# Questions and Answers on a Two-Helix Binder for a DUF2508 Protein

The target, a DUF2508 family protein from a Clostridiaceae bacterium, has only one tryptophan, and it lies within the site studied here. Around it are tyrosines, greasy residues and many charged side chains. The binder is a 65-residue minibinder that meets the site with two helices. Everything below, structures and outcomes alike, is a model's prediction; nothing has been measured in the laboratory.

Target sequence: MTGQAIKQKPMFLGFLQRLGSSRAREAAKKAEHEEYMRELAENIRDAYMEWQNALANYETADCKEMIDYYAYRIKASEIRYEFLLRKAKEAKAQ

Starting binder sequence: MSLYTEIIRLVSELYYIAPDDPEVLRKVKSISTNAFRSIMENGGDTSKLEDAIKELEEILREYKQ

A model of the two together, with the target as the first chain:
Amino acid sequence: MTGQAIKQKPMFLGFLQRLGSSRAREAAKKAEHEEYMRELAENIRDAYMEWQNALANYETADCKEMIDYYAYRIKASEIRYEFLLRKAKEAKAQ
Amino acid sequence: MSLYTEIIRLVSELYYIAPDDPEVLRKVKSISTNAFRSIMENGGDTSKLEDAIKELEEILREYKQ
Repeated sequence: MTGQAIKQKPMFLGFLQRLGSSRAREAAKKAEHEEYMRELAENIRDAYMEWQNALANYETADCKEMIDYYAYRIKASEIRYEFLLRKAKEAKAQ
Repeated sequence: MSLYTEIIRLVSELYYIAPDDPEVLRKVKSISTNAFRSIMENGGDTSKLEDAIKELEEILREYKQ
């Protein structure tokens, strides 16, 4: 550490608290960004899986109403997927 | 009207007018499925949607004659 054993503990603790405060703010910002990126990645995977499900159900649909339903589900999930990909690109540029 | 909505309209019409023609409906489903898949696989390129519309319109014209 940096000094006398007793004063090192209080001075070391004060130094760590001051360094930890600045580092804690930087770590908190990084942790918030990382959590946002994780949530975004999960939502992207969910949107892609929704698209896959809609496409698979479209392929097996055998009546007009279900064909229409799943075709719009495919489009909706594609829109959401592309939107989330743009958000991820924006977040990476920060 | 978006190209996507036009494909849906054409597919729906063919399913309505040709409900007992499984060969036509299989072809219609294959054309539209491949077009929809191509958007996600090709980064949103819609050129395959235009091709699919032309194919579906031709099938519709032949069926209505």

That tryptophan is W51. In the starting model the binder's M40 and R37 rest against it, R37 also forms a salt bridge with target E59, and K29 and S32 gather around target Y58. Y4, on the binder's first helix, lies by target I74 and K75. Each round mutates the best design so far.

## Round 1: Y4W and S32W

Which direction does the predicted affinity for the target move with Y4W on helix 1 and S32W on helix 2?

Prediction: Downward, by a wide margin. Y4 had touched target I74 and K75 and hydrogen-bonded to the backbone of K75, while S32 had hydrogen-bonded to Y58. The model finds no trustworthy placement for either tryptophan. Bulk in place of small S32 may be part of the problem, but the pair was not separated. The starting design stays the best so far.

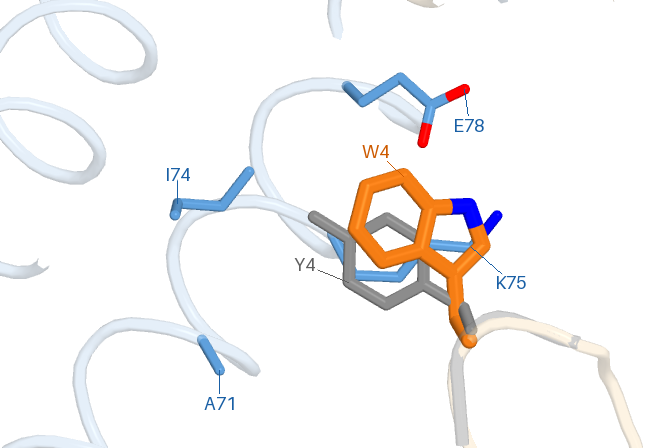
Y4W, with the old side chain gray, the new one orange and target residues A71, I74, K75 and E78 blue; the variant is laid onto the earlier design's pose. In every panel, a dashed line is a polar contact in that particular model; the text follows the consensus of the predictions, so the two can differ.

## Round 2: V11A, F36R, R37I and M40L

What is the expected affinity change for the variant with V11A on helix 1 and F36R, R37I and M40L on helix 2?

Prediction: A large decrease. F36 had sat against target Y58 and I74, R37 had paired with E59, M40 had covered Y48, W51, E78 and Y81, and V11 had made only light contact. None of the replacements is placed with confidence. Isoleucine cannot form a salt bridge with E59, a likely cost, though four mutations share the result. The best design so far is unchanged.

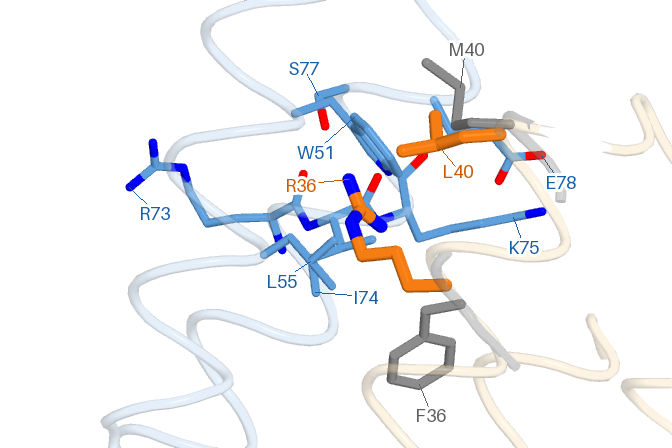
F36R and M40L near target residues W51, L55, R73, I74, K75, S77 and E78, laid onto the earlier design's pose.

## Round 3: T5Q

For binding to the target, is the T5Q variant, mutated on helix 1, a predicted upgrade or downgrade?

Prediction: Neither; it is a sideways move. T5 had no lasting contact with the target, and Q5 only brushes Y72. So slight a contact probably adds little. T5Q is not carried forward.

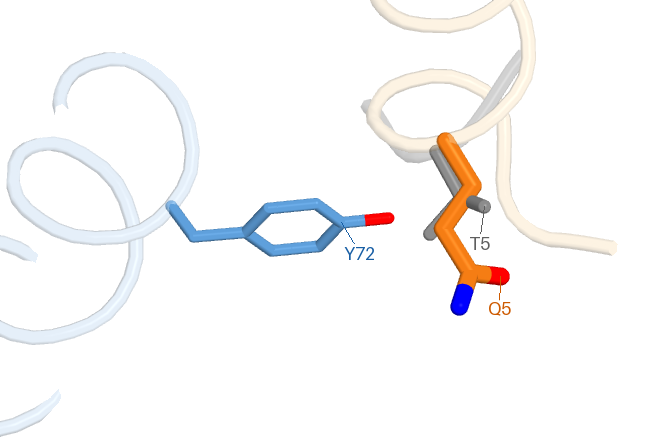
T5Q and target residue Y72.

## Round 4: Y4F and R37F

Classify the variant with Y4F on helix 1 and R37F on helix 2 as affinity-enhancing, affinity-reducing or neutral toward the target.

Prediction: Affinity-reducing, plainly. Y4 had its hydrogen bond to the K75 backbone, and R37 had its salt bridge with E59 beside W51 and L55. The model is unsure where either phenylalanine goes. An uncharged ring at 37 cannot replace the salt bridge, which may explain some of the loss; the share due to Y4F is unknown. The best design so far stands.

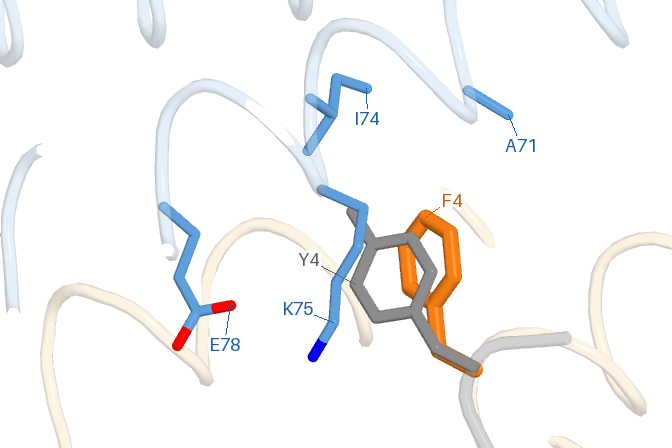
Y4F near target residues A71, I74, K75 and E78.

## Round 5: M40P

Which direction does the predicted affinity move with M40P, on helix 2?

Prediction: Downward, clearly. M40 had lain across target Y48, W51, E78 and Y81, and P40 has no reliable position there. Proline fits poorly within helices, so it may disturb the segment that carries this contact. M40 is kept.

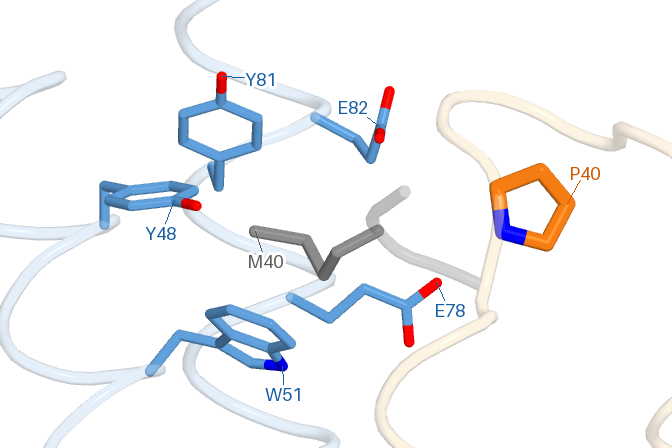
M40P near target residues Y48, W51, E78, Y81 and E82, laid onto the earlier design's pose.

## Round 6: M40W

What is the expected affinity change for the M40W variant, at the same helix 2 position?

Prediction: A clear decrease. The methionine's contacts with Y48, W51, E78 and Y81 are again replaced by an uncertain pose. Tryptophan is nonpolar enough for this surface, so its size is the likelier difficulty. M40 remains in the best design so far.

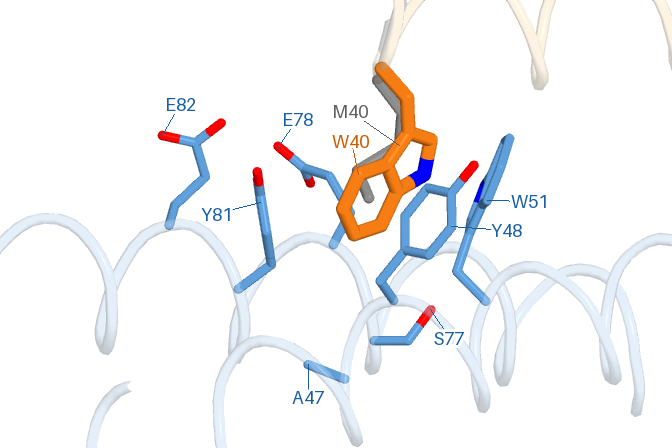
M40W near target residues A47, Y48, W51, S77, E78, Y81 and E82.

## Round 7: Y4L

For binding to the target, is the Y4L variant, mutated on helix 1, a predicted upgrade or downgrade?

Prediction: An upgrade, and a large one. Y4 had touched I74 and K75 and hydrogen-bonded to the K75 backbone. L4 gives up that hydrogen bond and the I74 contact, and rests against K75 and E78 instead. Nearby, I8 gains contact with K75, while T33 loses L55. A smaller, wholly nonpolar side chain may simply fit better here. Y4L is carried forward in the new best design so far.

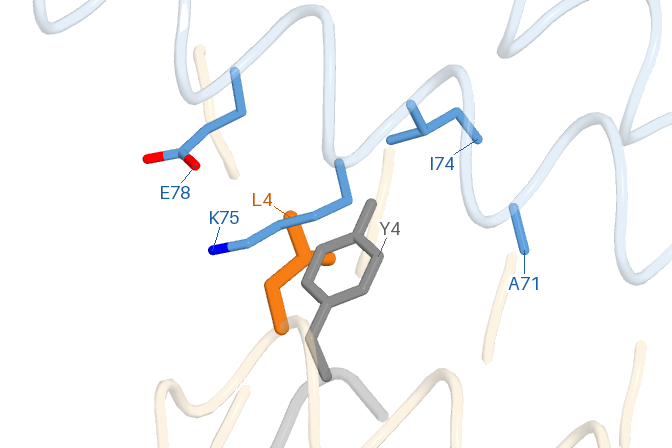
Y4L near target residues A71, I74, K75 and E78.

## Round 8: S32E and M40H

Classify the variant with S32E and M40H, both on helix 2, as affinity-enhancing, affinity-reducing or neutral toward the target.

Prediction: Strongly affinity-reducing. S32 had hydrogen-bonded to Y58, and M40 had covered Y48, W51 and Y81. Neither new side chain settles into a confident pose. Histidine is more polar than methionine, so it may suit this aromatic patch less well, but S32E could equally be to blame. The Y4L design remains the best so far.

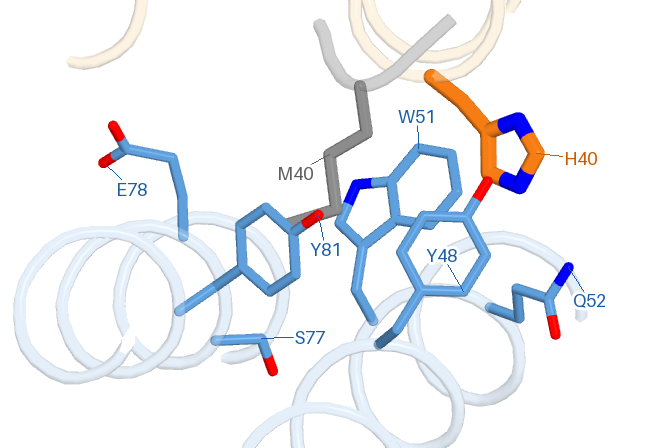
M40H near target residues Y48, W51, Q52, S77, E78 and Y81, laid onto the earlier design's pose.

## Round 9: S2A, K29M, R37M and M40G

Which direction does the predicted affinity move with S2A in the leading loop and K29M, R37M and M40G on helix 2?

Prediction: Downward, by a lot. S2 had hydrogen-bonded to K75, K29 to the backbone of Y58, E59 and A61, and R37 had paired with E59, while M40 covered Y48, W51 and Y81. No replacement is placed reliably. Two positive charges vanish beside acidic E59, a plausible cause, though four mutations are mixed together. None is kept.

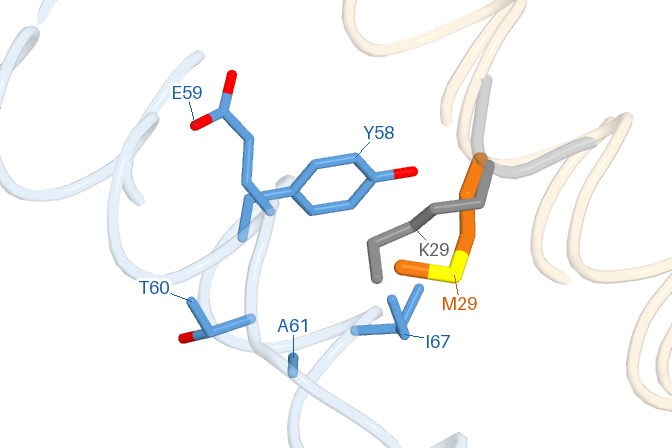
K29M near target residues Y58, E59, T60, A61 and I67, laid onto the earlier design's pose.

## Round 10: S32T

What is the expected affinity change for the S32T variant, on helix 2?

Prediction: A large decrease. Yet T32 keeps both the hydrogen bond to Y58 and the contact with it. The only recorded loss is elsewhere, where the binder's Y16 no longer touches K64. These contacts do not explain so large a drop. S32 stays.

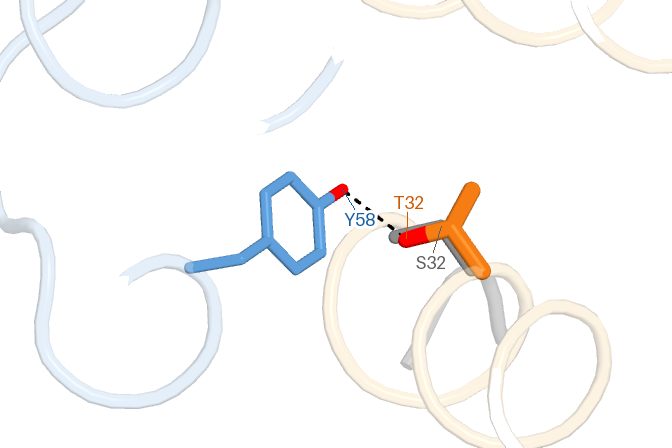
S32T and target residue Y58.

## Round 11: L4E and K29S

For binding to the target, is the variant with L4E on helix 1 and K29S on helix 2 a predicted upgrade or downgrade?

Prediction: A downgrade, and a large one. L4 had rested against K75 and E78, while K29 had reached the backbone of Y58, E59 and A61. Both new side chains lack a dependable pose. Serine is much shorter than lysine and carries no charge, so it probably cannot do the same work, but the two effects are not separated. L4 and K29 are retained.

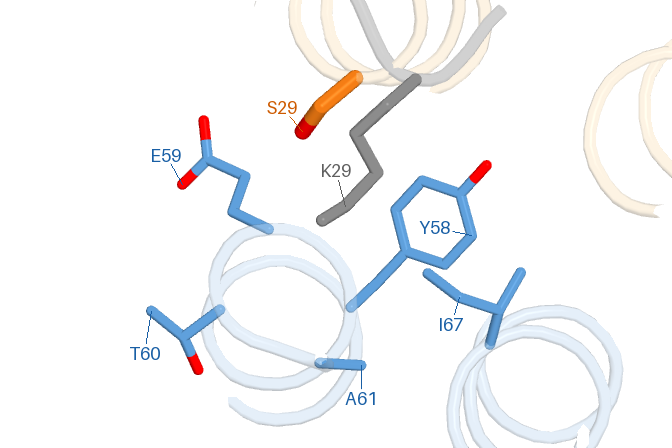
K29S near target residues Y58, E59, T60, A61 and I67.

## Round 12: I8A, F36Y, R37E and I39Y

Classify the variant with I8A on helix 1 and F36Y, R37E and I39Y on helix 2 as affinity-enhancing, affinity-reducing or neutral toward the target.

Prediction: Strongly affinity-reducing. I8 had touched A71, Y72 and K75; F36 had lain against L55, Y58 and I74; R37 had paired with E59; I39 had only grazed E78. All four replacements are uncertainly placed. R37E sets a negative charge where the partner is also negative, which probably hurts, though the others may contribute. The best design so far is unchanged.

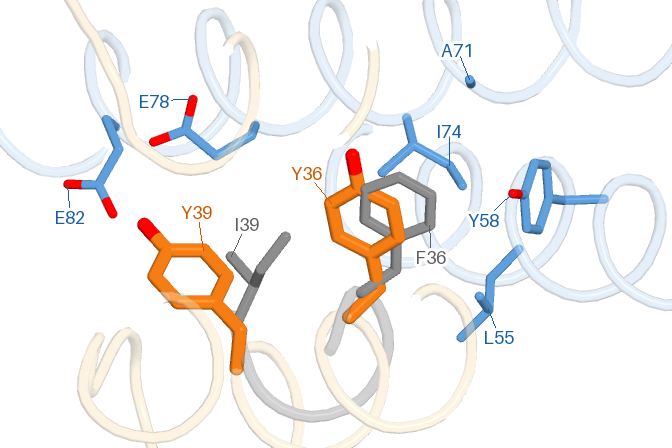
F36Y and I39Y near target residues L55, Y58, A71, I74, E78 and E82, laid onto the earlier design's pose.

## Round 13: F36W

Which direction does the predicted affinity move with F36W, on helix 2?

Prediction: Downward, by a wide margin. F36 had filled the space beside L55, Y58 and I74, and W36 has no confident position there. Both side chains are aromatic, so the larger size of tryptophan is the likelier obstacle. F36 is kept.

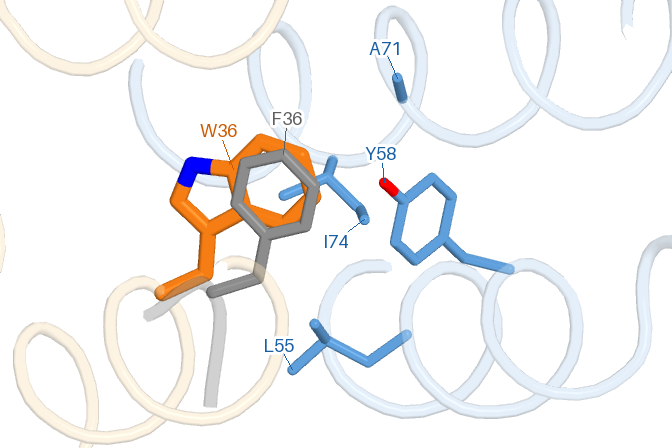
F36W near target residues L55, Y58, A71 and I74.

## Round 14: Y15W and Y16E

What is the expected affinity change for the variant with Y15W and Y16E, neighbors on helix 1?

Prediction: A clear increase. Y15 had touched K64 and I67; W15 keeps both and adds D62 and C63. E16 still lies against K64, as Y16 did. The larger aromatic surface of W15 may account for the wider contact, but the separate value of Y16E is untested. Both mutations join Y4L in the new best design so far.

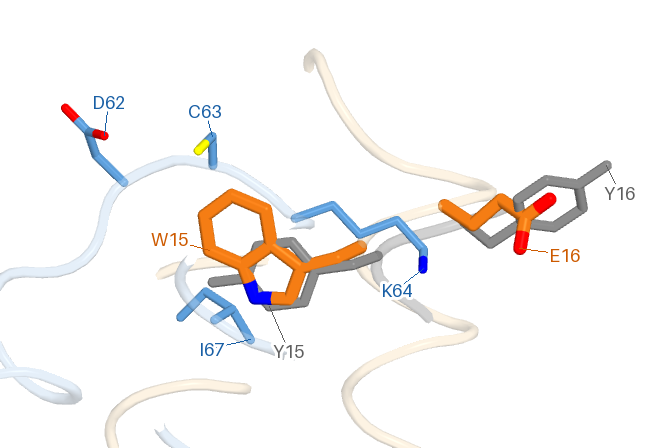
Y15W and Y16E near target residues D62, C63, K64 and I67.

## Round 15: P19A, I39L, M40L and G43P

For binding to the target, is the variant with P19A and G43P in loops and I39L and M40L on helix 2 a predicted upgrade or downgrade?

Prediction: An upgrade, a clear one. L39 trades E78 for W51, and P43 also reaches W51, where G43 touched nothing. L40 keeps Y48 and W51, loses Y81, and gains Q52 and a hydrogen bond from its own backbone to Y48. Position 19 has no steady contact before or after. More nonpolar surface around W51 may help, but no single mutation can claim the gain. All four are carried forward.

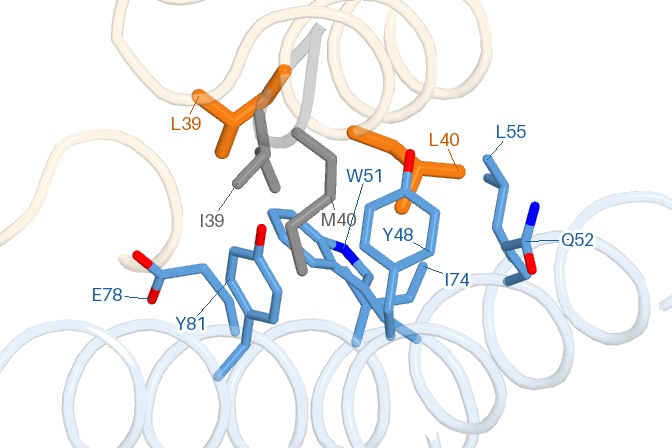
M40L and I39L near target residues Y48, W51, Q52, L55, I74, E78 and Y81.

## Round 16: W15Y and L40F

Classify the variant with W15Y on helix 1 and L40F on helix 2 as affinity-enhancing, affinity-reducing or neutral toward the target.

Prediction: Affinity-reducing, plainly. Y15 keeps K64 and I67 but loses D62 and C63. F40 keeps Y48 and W51 but loses Q52 and the backbone hydrogen bond to Y48. T5 gains a hydrogen bond to K75 as S2 loses its own. The smaller ring at 15 probably covers less of the target, though L40F may matter as much. Neither mutation is kept.

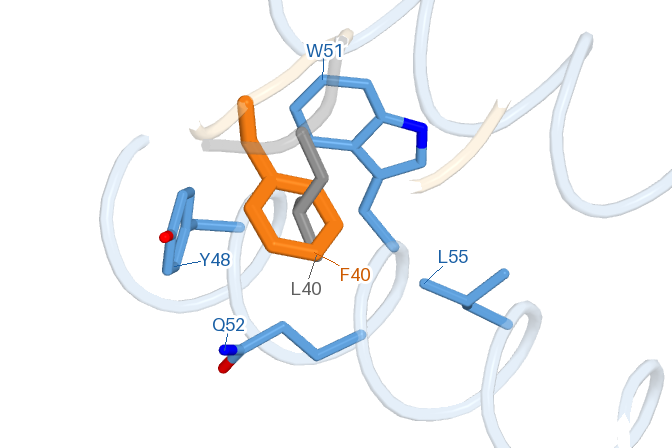
L40F near target residues Y48, W51, Q52 and L55.

## The best design overall

The round 15 design finishes as the best, predicted to be far better than the start. It carries Y4L, Y15W, Y16E, P19A, I39L, M40L and G43P.

Final binder sequence: MSLLTEIIRLVSELWEIAADDPEVLRKVKSISTNAFRSLLENPGDTSKLEDAIKELEEILREYKQ

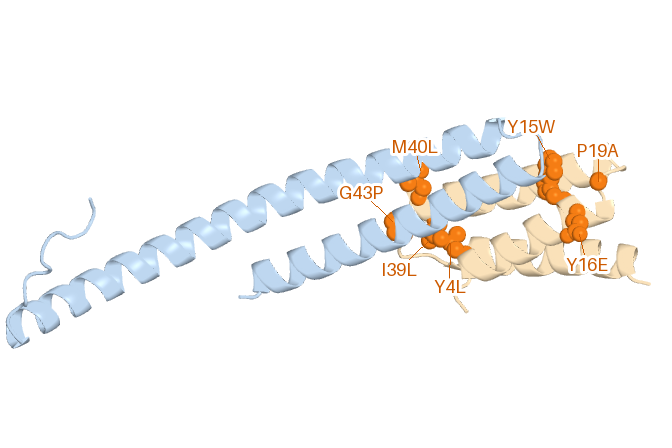
The whole final complex, with the target pale blue, the binder pale orange and the side chains that differ from the start shown as orange spheres.

## What does this target want from a binder?

The predictions favor a nonpolar side chain of moderate size at position 4, beside K75 and E78. Leucine gains on its own there, while tryptophan, phenylalanine and glutamate appear only in losing combinations. At 15, a broad aromatic by D62, C63, K64 and I67 looks useful, and an acid at 16 is compatible with basic K64, though neither was tested alone.

On helix 2, the safest course is to keep S32 and F36. Even threonine at 32 and tryptophan at 36 are each predicted to be very costly alone. K29 and R37 suit the surroundings of E59, and every replacement tried at either lost, always alongside other mutations.

Around W51, the predictions favor compact nonpolar groups: L39, L40 and P43 succeed together. Leucine at 40 also appears in a losing combination, so its benefit depends on context or is masked there. Proline and tryptophan at 40 each lose alone.

What to avoid, then, is excess bulk at 36 and 40, proline at 40, and the loss of positive charge facing E59.